User: The target is an ABM domain-containing protein from Pleosporales.

Target sequence: MTYTGPSISLHVHITIDPSNVEKFLEALKPGYEGVIAEPENTYFEVFHNPENPGEFKFVENWNGTKEWFMNVQMKKPYYEPYLAITEPMFIKERTFEIWGRMPGKEWVSVKETN

Starting antibody Fv, numbered sequentially along each chain: VH: EVQLVESGGGLVQPGGSLRLSCAASGYIFSLSAIHWVRQAPGKGLEWIGGILLFDGDTIFSPKFKGRFTISADTSKNTAYLQMNSLRAEDTAVYYCARSVHFPAFYYWGQGTLVTVSS VL: DIQMTQSPSSLSASVGDRVTITCRASSSDSDYVVHWYQQKPGKAPKLLIYSNDYLESGVPSRFSGSRSGTDFTLTISSLQPEDFATYYCQQFDVETDVVTFGQGTKVEIK

Computed backbone of the complex, before any changes:
Amino acid sequence: MTYTGPSISLHVHITIDPSNVEKFLEALKPGYEGVIAEPENTYFEVFHNPENPGEFKFVENWNGTKEWFMNVQMKKPYYEPYLAITEPMFIKERTFEIWGRMPGKEWVSVKETN
Amino acid sequence: EVQLVESGGGLVQPGGSLRLSCAASGYIFSLSAIHWVRQAPGKGLEWIGGILLFDGDTIFSPKFKGRFTISADTSKNTAYLQMNSLRAEDTAVYYCARSVHFPAFYYWGQGTLVTVSS
Amino acid sequence: DIQMTQSPSSLSASVGDRVTITCRASSSDSDYVVHWYQQKPGKAPKLLIYSNDYLESGVPSRFSGSRSGTDFTLTISSLQPEDFATYYCQQFDVETDVVTFGQGTKVEIK
């Protein structure tokens, strides 16, 4: 019932030409839906930079190790169409980082809001 | 625009060695991979292997493992195919190709011919 | 390794014909996808369809792909003179990290 194994947070940074924002989000949608349907995904949020409209950040939390994410989750087929459509839009190389989430719930606070 | 250019092909004797180069230009992201695919005259496409430019990890067809090696110089955006103990059946056009995530080959070079003949 | 069997090995057709080329996978795993390439003599292959049914940029809409079980299909709805070429399917086996191409289908003018 409660997951007690390793947990990670993936932080992705993307920069595209602002003219492609709508097309980018349309291409992202099927991949996003695939990801949030995975039982191991516990959080997925897309952020934008209001001062730079083509700049996005994803924060994704996963119940698994870095090794599991790279060898199992990253092999899901729904990533390919998203990447094939959006990679030509990037105006600089995307970056991502993988962080270990602190164990337990001591350092996490989530509040439900309207 | 992404461009791939192979070089280093030519005539080589059986038992010999040859190194092919695949120079990539345009926007090349370090998380993509370069693959080698060959085609013998009148035959189909045959995948040899690929290398991830970020860290040099390779994947290989079991058929070529041990005789061929793949390496990269990320400072030059260039991948290499080292071919050893060449045989007549290795005569082919050798292509390099780029994938985005899975090995699906969105960009191809023009190919370089390797002829193994005495 | 997933084995791919492409059929037919060749076909003759006229301009305007509907053409269908099939690749059959040896595994029924629903996560497998197939990519399709066109190759003209003396040229490098060109990607047409990726991930079963996504049309690559600049490829005419008369090309389409589909999957039914272990059968993956490339269809040209109305063959044009520039479509006479050899077509290949290709897949990647995530379990073994091995790429496999089909044997090819030569489409010739009747």

Advisor: All structures and binding effects here are computed predictions, not measurements.

User: How would VH histidine 101 to lysine, with VL aspartate 31 to tyrosine and VL serine 51 to methionine, change engagement with the target?

Advisor: It greatly weakens predicted engagement, so the starting design stays. VH His101 originally hydrogen-bonds to the target's Met74 backbone and touches Leu83, while VL Asp31 rests against target Pro77. The variant has no reliable pose, leaving the cause unclear.

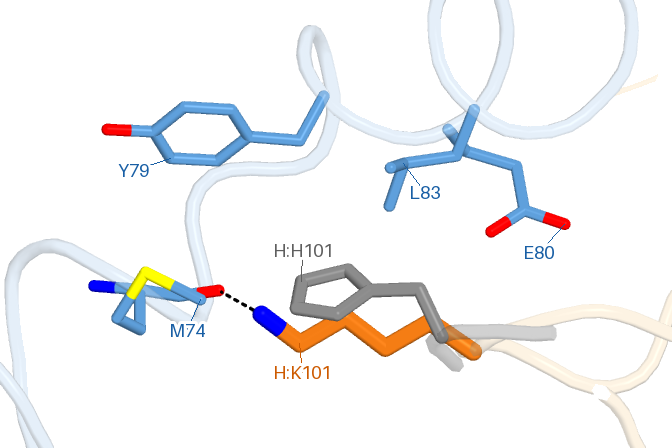
VH histidine 101 to lysine, with the old side chain gray, the new orange, and target Met74, Tyr79, Glu80 and Leu83 blue. Each close-up shows one of several predicted models, with close polar atoms joined by dashes; only those that persist from model to model count as bonds in the text.

User: Gain, loss or no change from VH leucine 31 to glutamine and VH alanine 104 to valine?

Advisor: A predicted gain, and both carry forward. VH residue 31 moves from target Phe96 to Glu93, a plausible partner for polar glutamine, while the larger VH Val104 lies against target Glu80, which alanine only grazes. Either may outweigh the contacts that VH Phe29 loses.

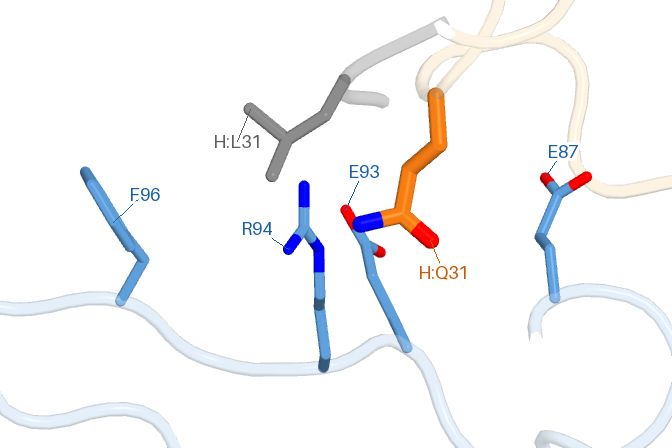
VH leucine 31 to glutamine, near target Glu93 and Phe96.

User: What are VH phenylalanine 102 to histidine and VL serine 51 to tryptophan likely to do to binding?

Advisor: They are predicted to diminish it sharply and are dropped. VH Phe102 lies across target Lys75, Lys76, Pro77 and Glu80, and VL Ser51 skims Glu80 and Pro81. Tryptophan might crowd that spot, but no dependable pose shows it.

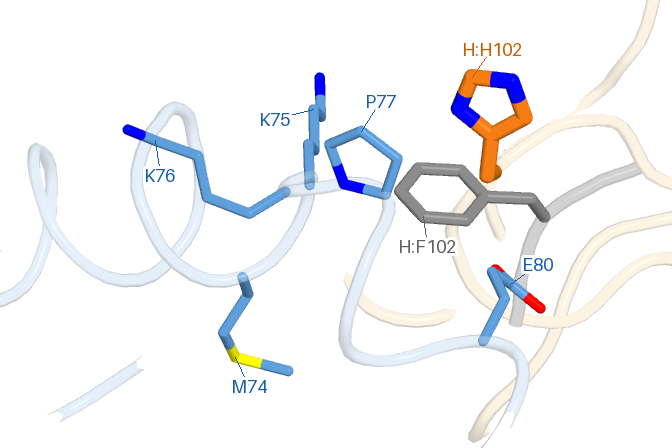
VH phenylalanine 102 to histidine, near target Lys75, Pro77 and Glu80.

User: How would VL aspartate 31 to glutamine and VL tyrosine 54 to phenylalanine change engagement?

Advisor: Modelled engagement is far weaker than in the best design so far. The original residues touch target Pro77 and Pro81, respectively. The variant cannot be placed reliably, so the lost charge and lost hydroxyl both remain suspects.

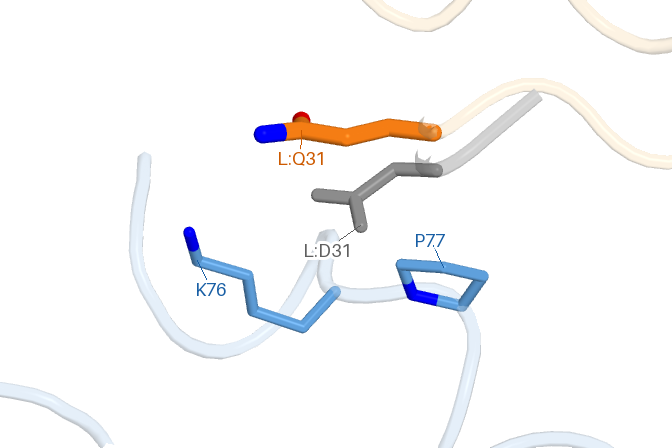
VL aspartate 31 to glutamine, overlaid on the earlier pose near target Lys76 and Pro77.

User: Gain, loss or no change from VH phenylalanine 102 to tyrosine and VL tyrosine 54 to histidine?

Advisor: A large predicted loss. Both positions keep their contacts, and VH Tyr102 adds a hydrogen bond to the target's Lys75 backbone, while VH His101 loses its backbone bond to Glu80. That exchange hardly explains such a drop.

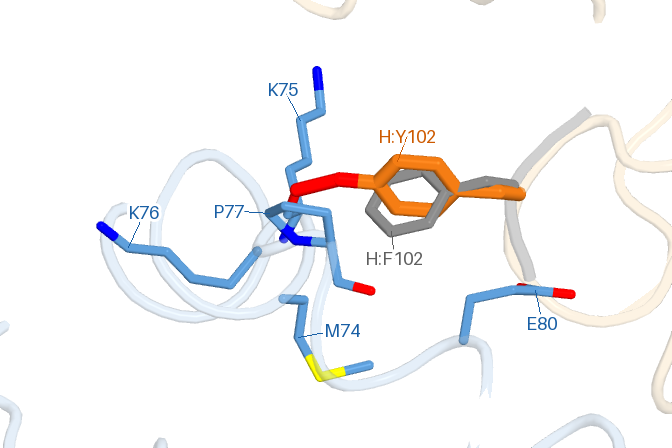
VH phenylalanine 102 to tyrosine, near target Lys75, Pro77 and Glu80.

User: What are VH isoleucine 28 to valine and VH valine 100 to tryptophan likely to do?

Advisor: Expected binding falls steeply. VH residue 28 still grazes target Glu93, but VH Trp100 trades target Leu83 for Ala84. VH Arg98 loses its salt bridge to Glu87, and VH His101 loses Glu80 and Leu83, suggesting that the bulky ring displaces its neighbors.

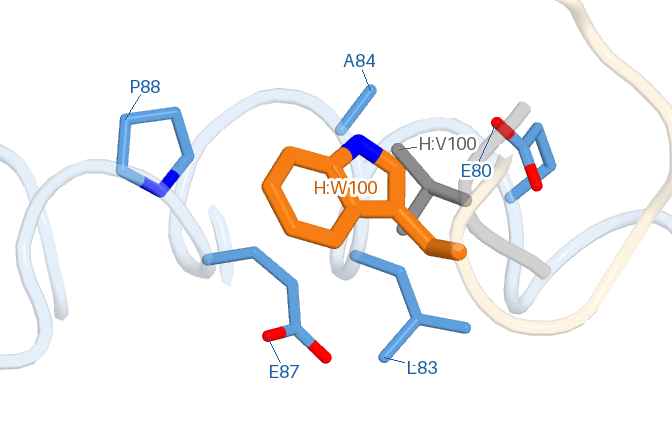
VH valine 100 to tryptophan, near target Leu83, Ala84 and Glu87.

User: How would VH isoleucine 28 to tyrosine, serine 30 to arginine and glutamine 31 to asparagine change engagement?

Advisor: They leave predicted engagement about unchanged and are not kept. VH Arg30 gains a salt bridge to target Glu93, but VH residues 28 and 31 let go of it, and VL Asp97 loses its bridge to Lys75. These effects may cancel.

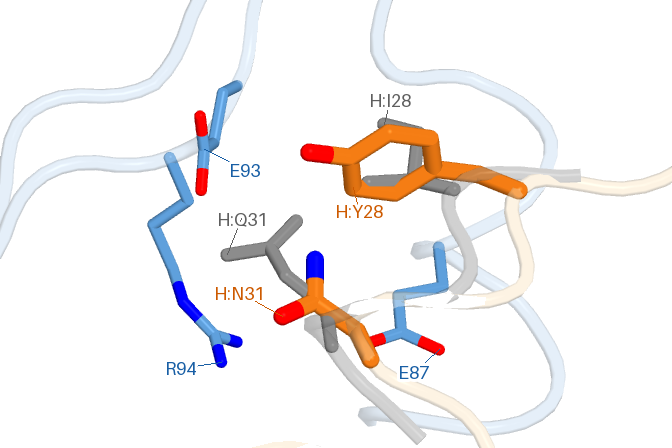
VH glutamine 31 to asparagine and isoleucine 28 to tyrosine, near target Glu87, Glu93 and Arg94.

User: Gain, loss or no change from VH phenylalanine 54 to isoleucine, VH arginine 98 to lysine and VL tyrosine 50 to leucine?

Advisor: A predicted loss. VH residue 54 has no stable contact either way, and VH Lys98 preserves the bridge to target Glu87. The likeliest cause is in the framework: VL Tyr50 covers target Pro81 and Ala84, whereas leucine only brushes Glu80.

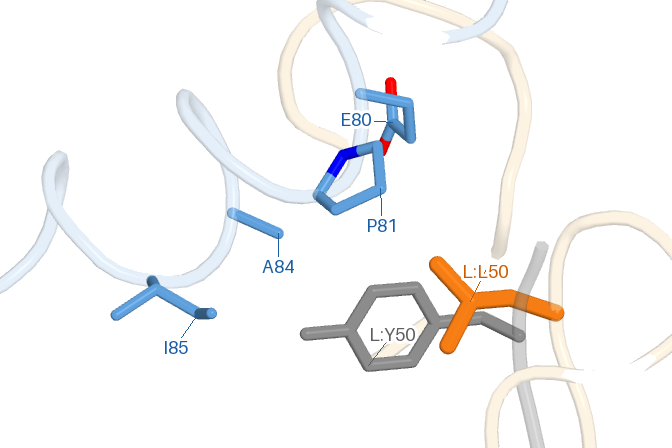
VL tyrosine 50 to leucine, near target Glu80, Pro81 and Ala84.

User: What are VL aspartate 31 to asparagine and VL tyrosine 54 to phenylalanine likely to do?

Advisor: They greatly diminish predicted binding. The contacts with target Pro77 and Pro81 give way to an uncertain pose. Even conservative mutations fare poorly at this pair, though neither is tested alone.

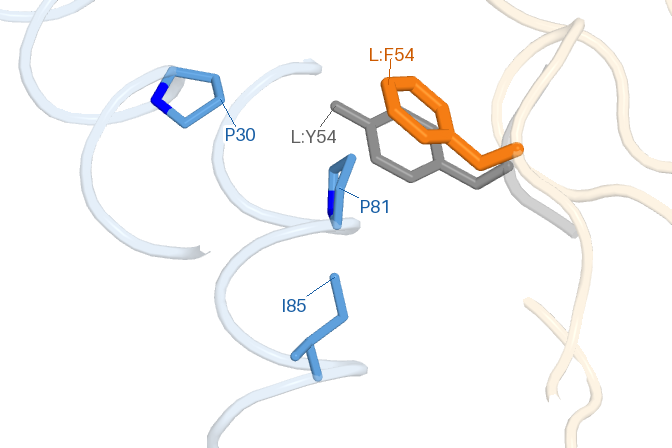
VL tyrosine 54 to phenylalanine, overlaid on the earlier pose near target Pro30, Pro81 and Ile85.

User: How would VL aspartate 31 to asparagine, serine 51 to tyrosine and aspartate 97 to glycine change engagement?

Advisor: They severely weaken modelled engagement, and no trustworthy pose emerges. Glycine cannot reproduce VL Asp97's salt bridge to target Lys75, but the mutations near target Pro77 and Pro81 may matter too.

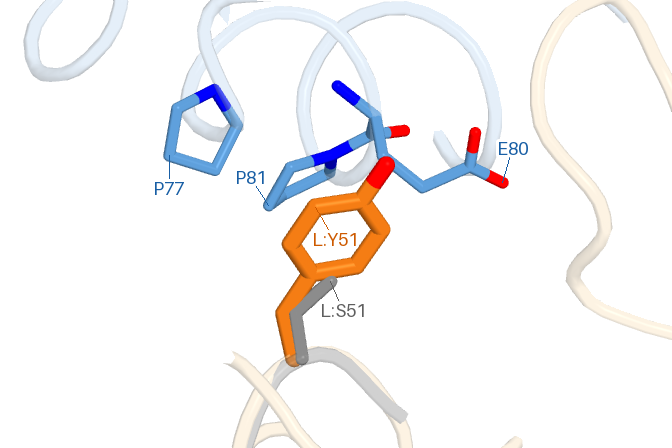
VL serine 51 to tyrosine, overlaid on the earlier pose near target Pro77, Glu80 and Pro81.

User: Gain, loss or no change from VH tyrosine 106 to tryptophan?

Advisor: A large predicted loss from this mutation alone. VH Tyr106 hydrogen-bonds to target Glu80 and nestles against Ala84. The larger tryptophan, lacking a hydroxyl, probably cannot match that fit, although its placement is uncertain.

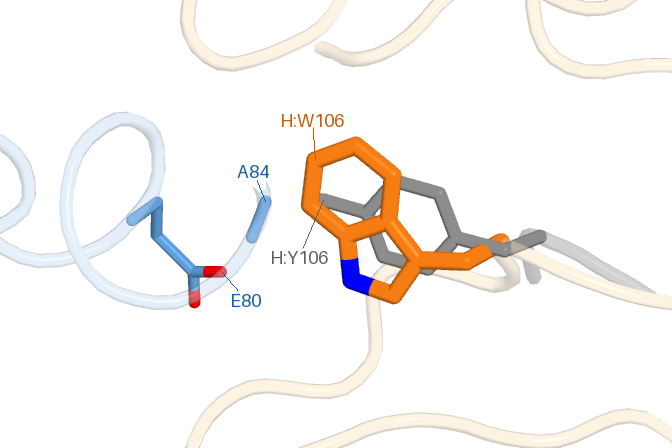
VH tyrosine 106 to tryptophan, near target Glu80 and Ala84.

User: What's VH phenylalanine 102 to leucine likely to do?

Advisor: It is predicted to enhance binding and joins the best design so far. Leucine keeps target Lys75 and Glu80 but gives up Lys76 and Pro77, and VH His101 loses its backbone bond to Glu80. A smaller hydrophobic group may fit more easily, but the contacts do not explain the gain.

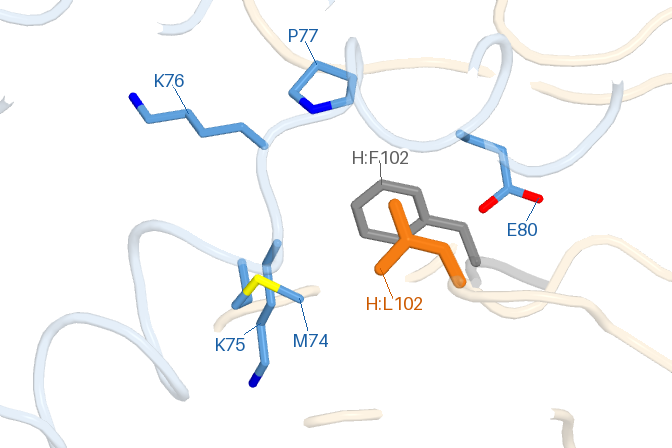
VH phenylalanine 102 to leucine, near target Lys75, Pro77 and Glu80.

User: How would VH phenylalanine 54 to lysine change engagement?

Advisor: It leaves computed engagement about the same, so phenylalanine stays. Neither side chain holds a lasting target contact in this design, which may explain the indifference.

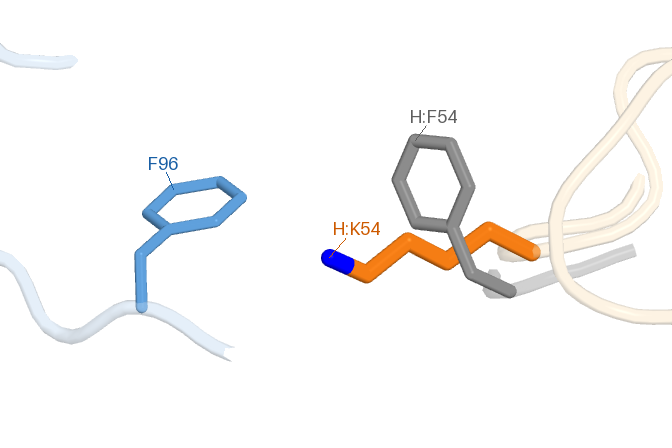
VH phenylalanine 54 to lysine, near target Phe96.

User: Gain, loss or no change from VH aspartate 55 to phenylalanine and VL tyrosine 32 to leucine?

Advisor: A predicted gain, and both are kept. Unlike aspartate, VH Phe55 settles on target Met70 and Met74, hydrophobic partners suited to a ring. VH Phe54 now reaches target Arg94 and Phe96, and VH His101 shifts its packing from Met74 to Tyr79. VL residue 32 has no stable contact either way, so VH Phe55 is the likelier, though unproven, cause.

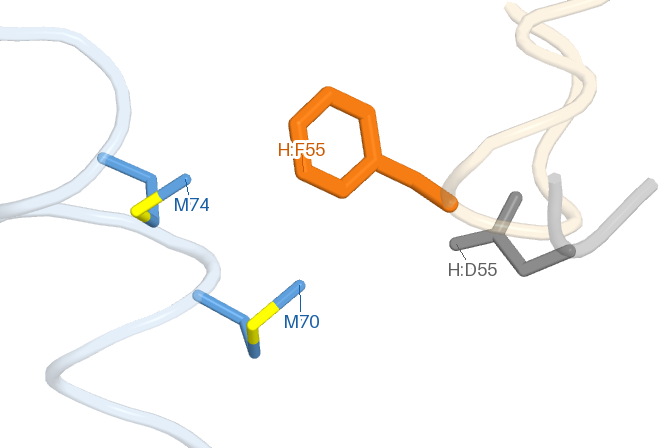
VH aspartate 55 to phenylalanine, near target Met70 and Met74, with the old binder overlaid on the new pose.

User: What are VH phenylalanine 54 to tyrosine and VH valine 100 to isoleucine likely to do?

Advisor: Essentially nothing to predicted binding, so neither is adopted. VH Ile100 touches target Leu83 and Glu87 as valine does, while VH Tyr54 loosens the contact with Arg94 and Phe96.

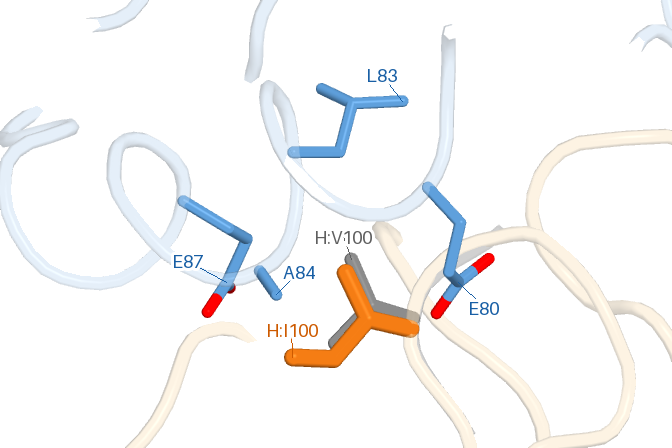
VH valine 100 to isoleucine, near target Leu83, Ala84 and Glu87.

User: How would VH isoleucine 28 to arginine, alanine 33 to glycine and valine 100 to isoleucine change engagement?

Advisor: They strengthen predicted engagement, and all carry forward. VH Arg28 retains target Lys92 and Glu93 and reaches further to hydrogen-bond with the Phe90 and Ile91 backbones. VH Ile100 adds target Ala84, while VH residue 33 still makes no stable contact. Elsewhere, VH Gln31 bonds to target Glu93 and VH Phe54 gains Met70 and Met74, though some other packing is lost. No single mutation can take the credit.

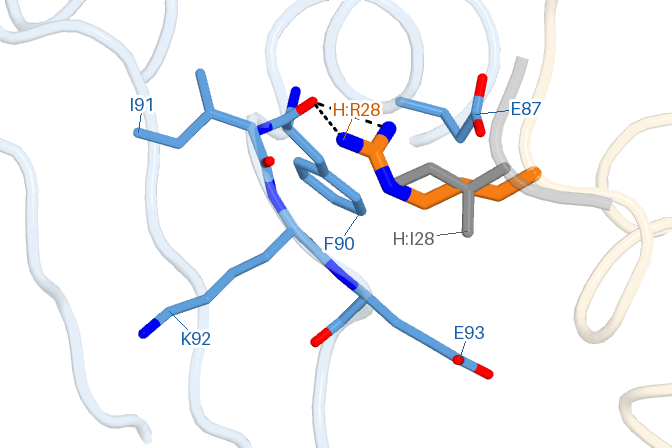
VH isoleucine 28 to arginine, near target Phe90, Ile91, Lys92 and Glu93.

User: Which design is best across the trials, and what does this target want?

Advisor: The design from that last trial, predicted to bind far better than the start: VH: EVQLVESGGGLVQPGGSLRLSCAASGYRFSQSGIHWVRQAPGKGLEWIGGILLFFGDTIFSPKFKGRFTISADTSKNTAYLQMNSLRAEDTAVYYCARSIHLPVFYYWGQGTLVTVSS VL: DIQMTQSPSSLSASVGDRVTITCRASSSDSDLVVHWYQQKPGKAPKLLIYSNDYLESGVPSRFSGSRSGTDFTLTISSLQPEDFATYYCQQFDVETDVVTFGQGTKVEIK

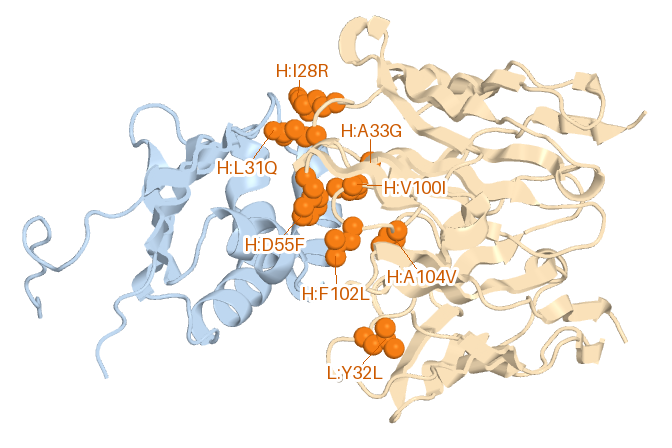
The final complex, with the target pale blue, the binder pale orange and side chains that differ from the start as orange spheres.

The predictions favor a VH CDR3 fitted to the target's helical surface: aliphatic side chains at VH 100 and 102 against Leu83 and Lys75, VH His101 bonding to the Met74 backbone, VH Tyr106 bonding to Glu80, and a positive charge at VH 98 facing Glu87.

Around that core, they favor hydrophobic rings at VH 54 and 55 by target Met70 and Met74, and long hydrogen-bond donors at VH 28 and 31 for the loop from Phe90 to Arg94. They also favor keeping VL Asp31 at target Pro77, VL Tyr50 and Tyr54 at Pro81, and VL Asp97 at Lys75.

They disfavor tryptophan at VH 106. With less certainty, since these mutations come in groups, they also disfavor tryptophan at VH 100, polar rings at VH 102, bulk at VL 51, and replacing VL Asp31 or VL Tyr54.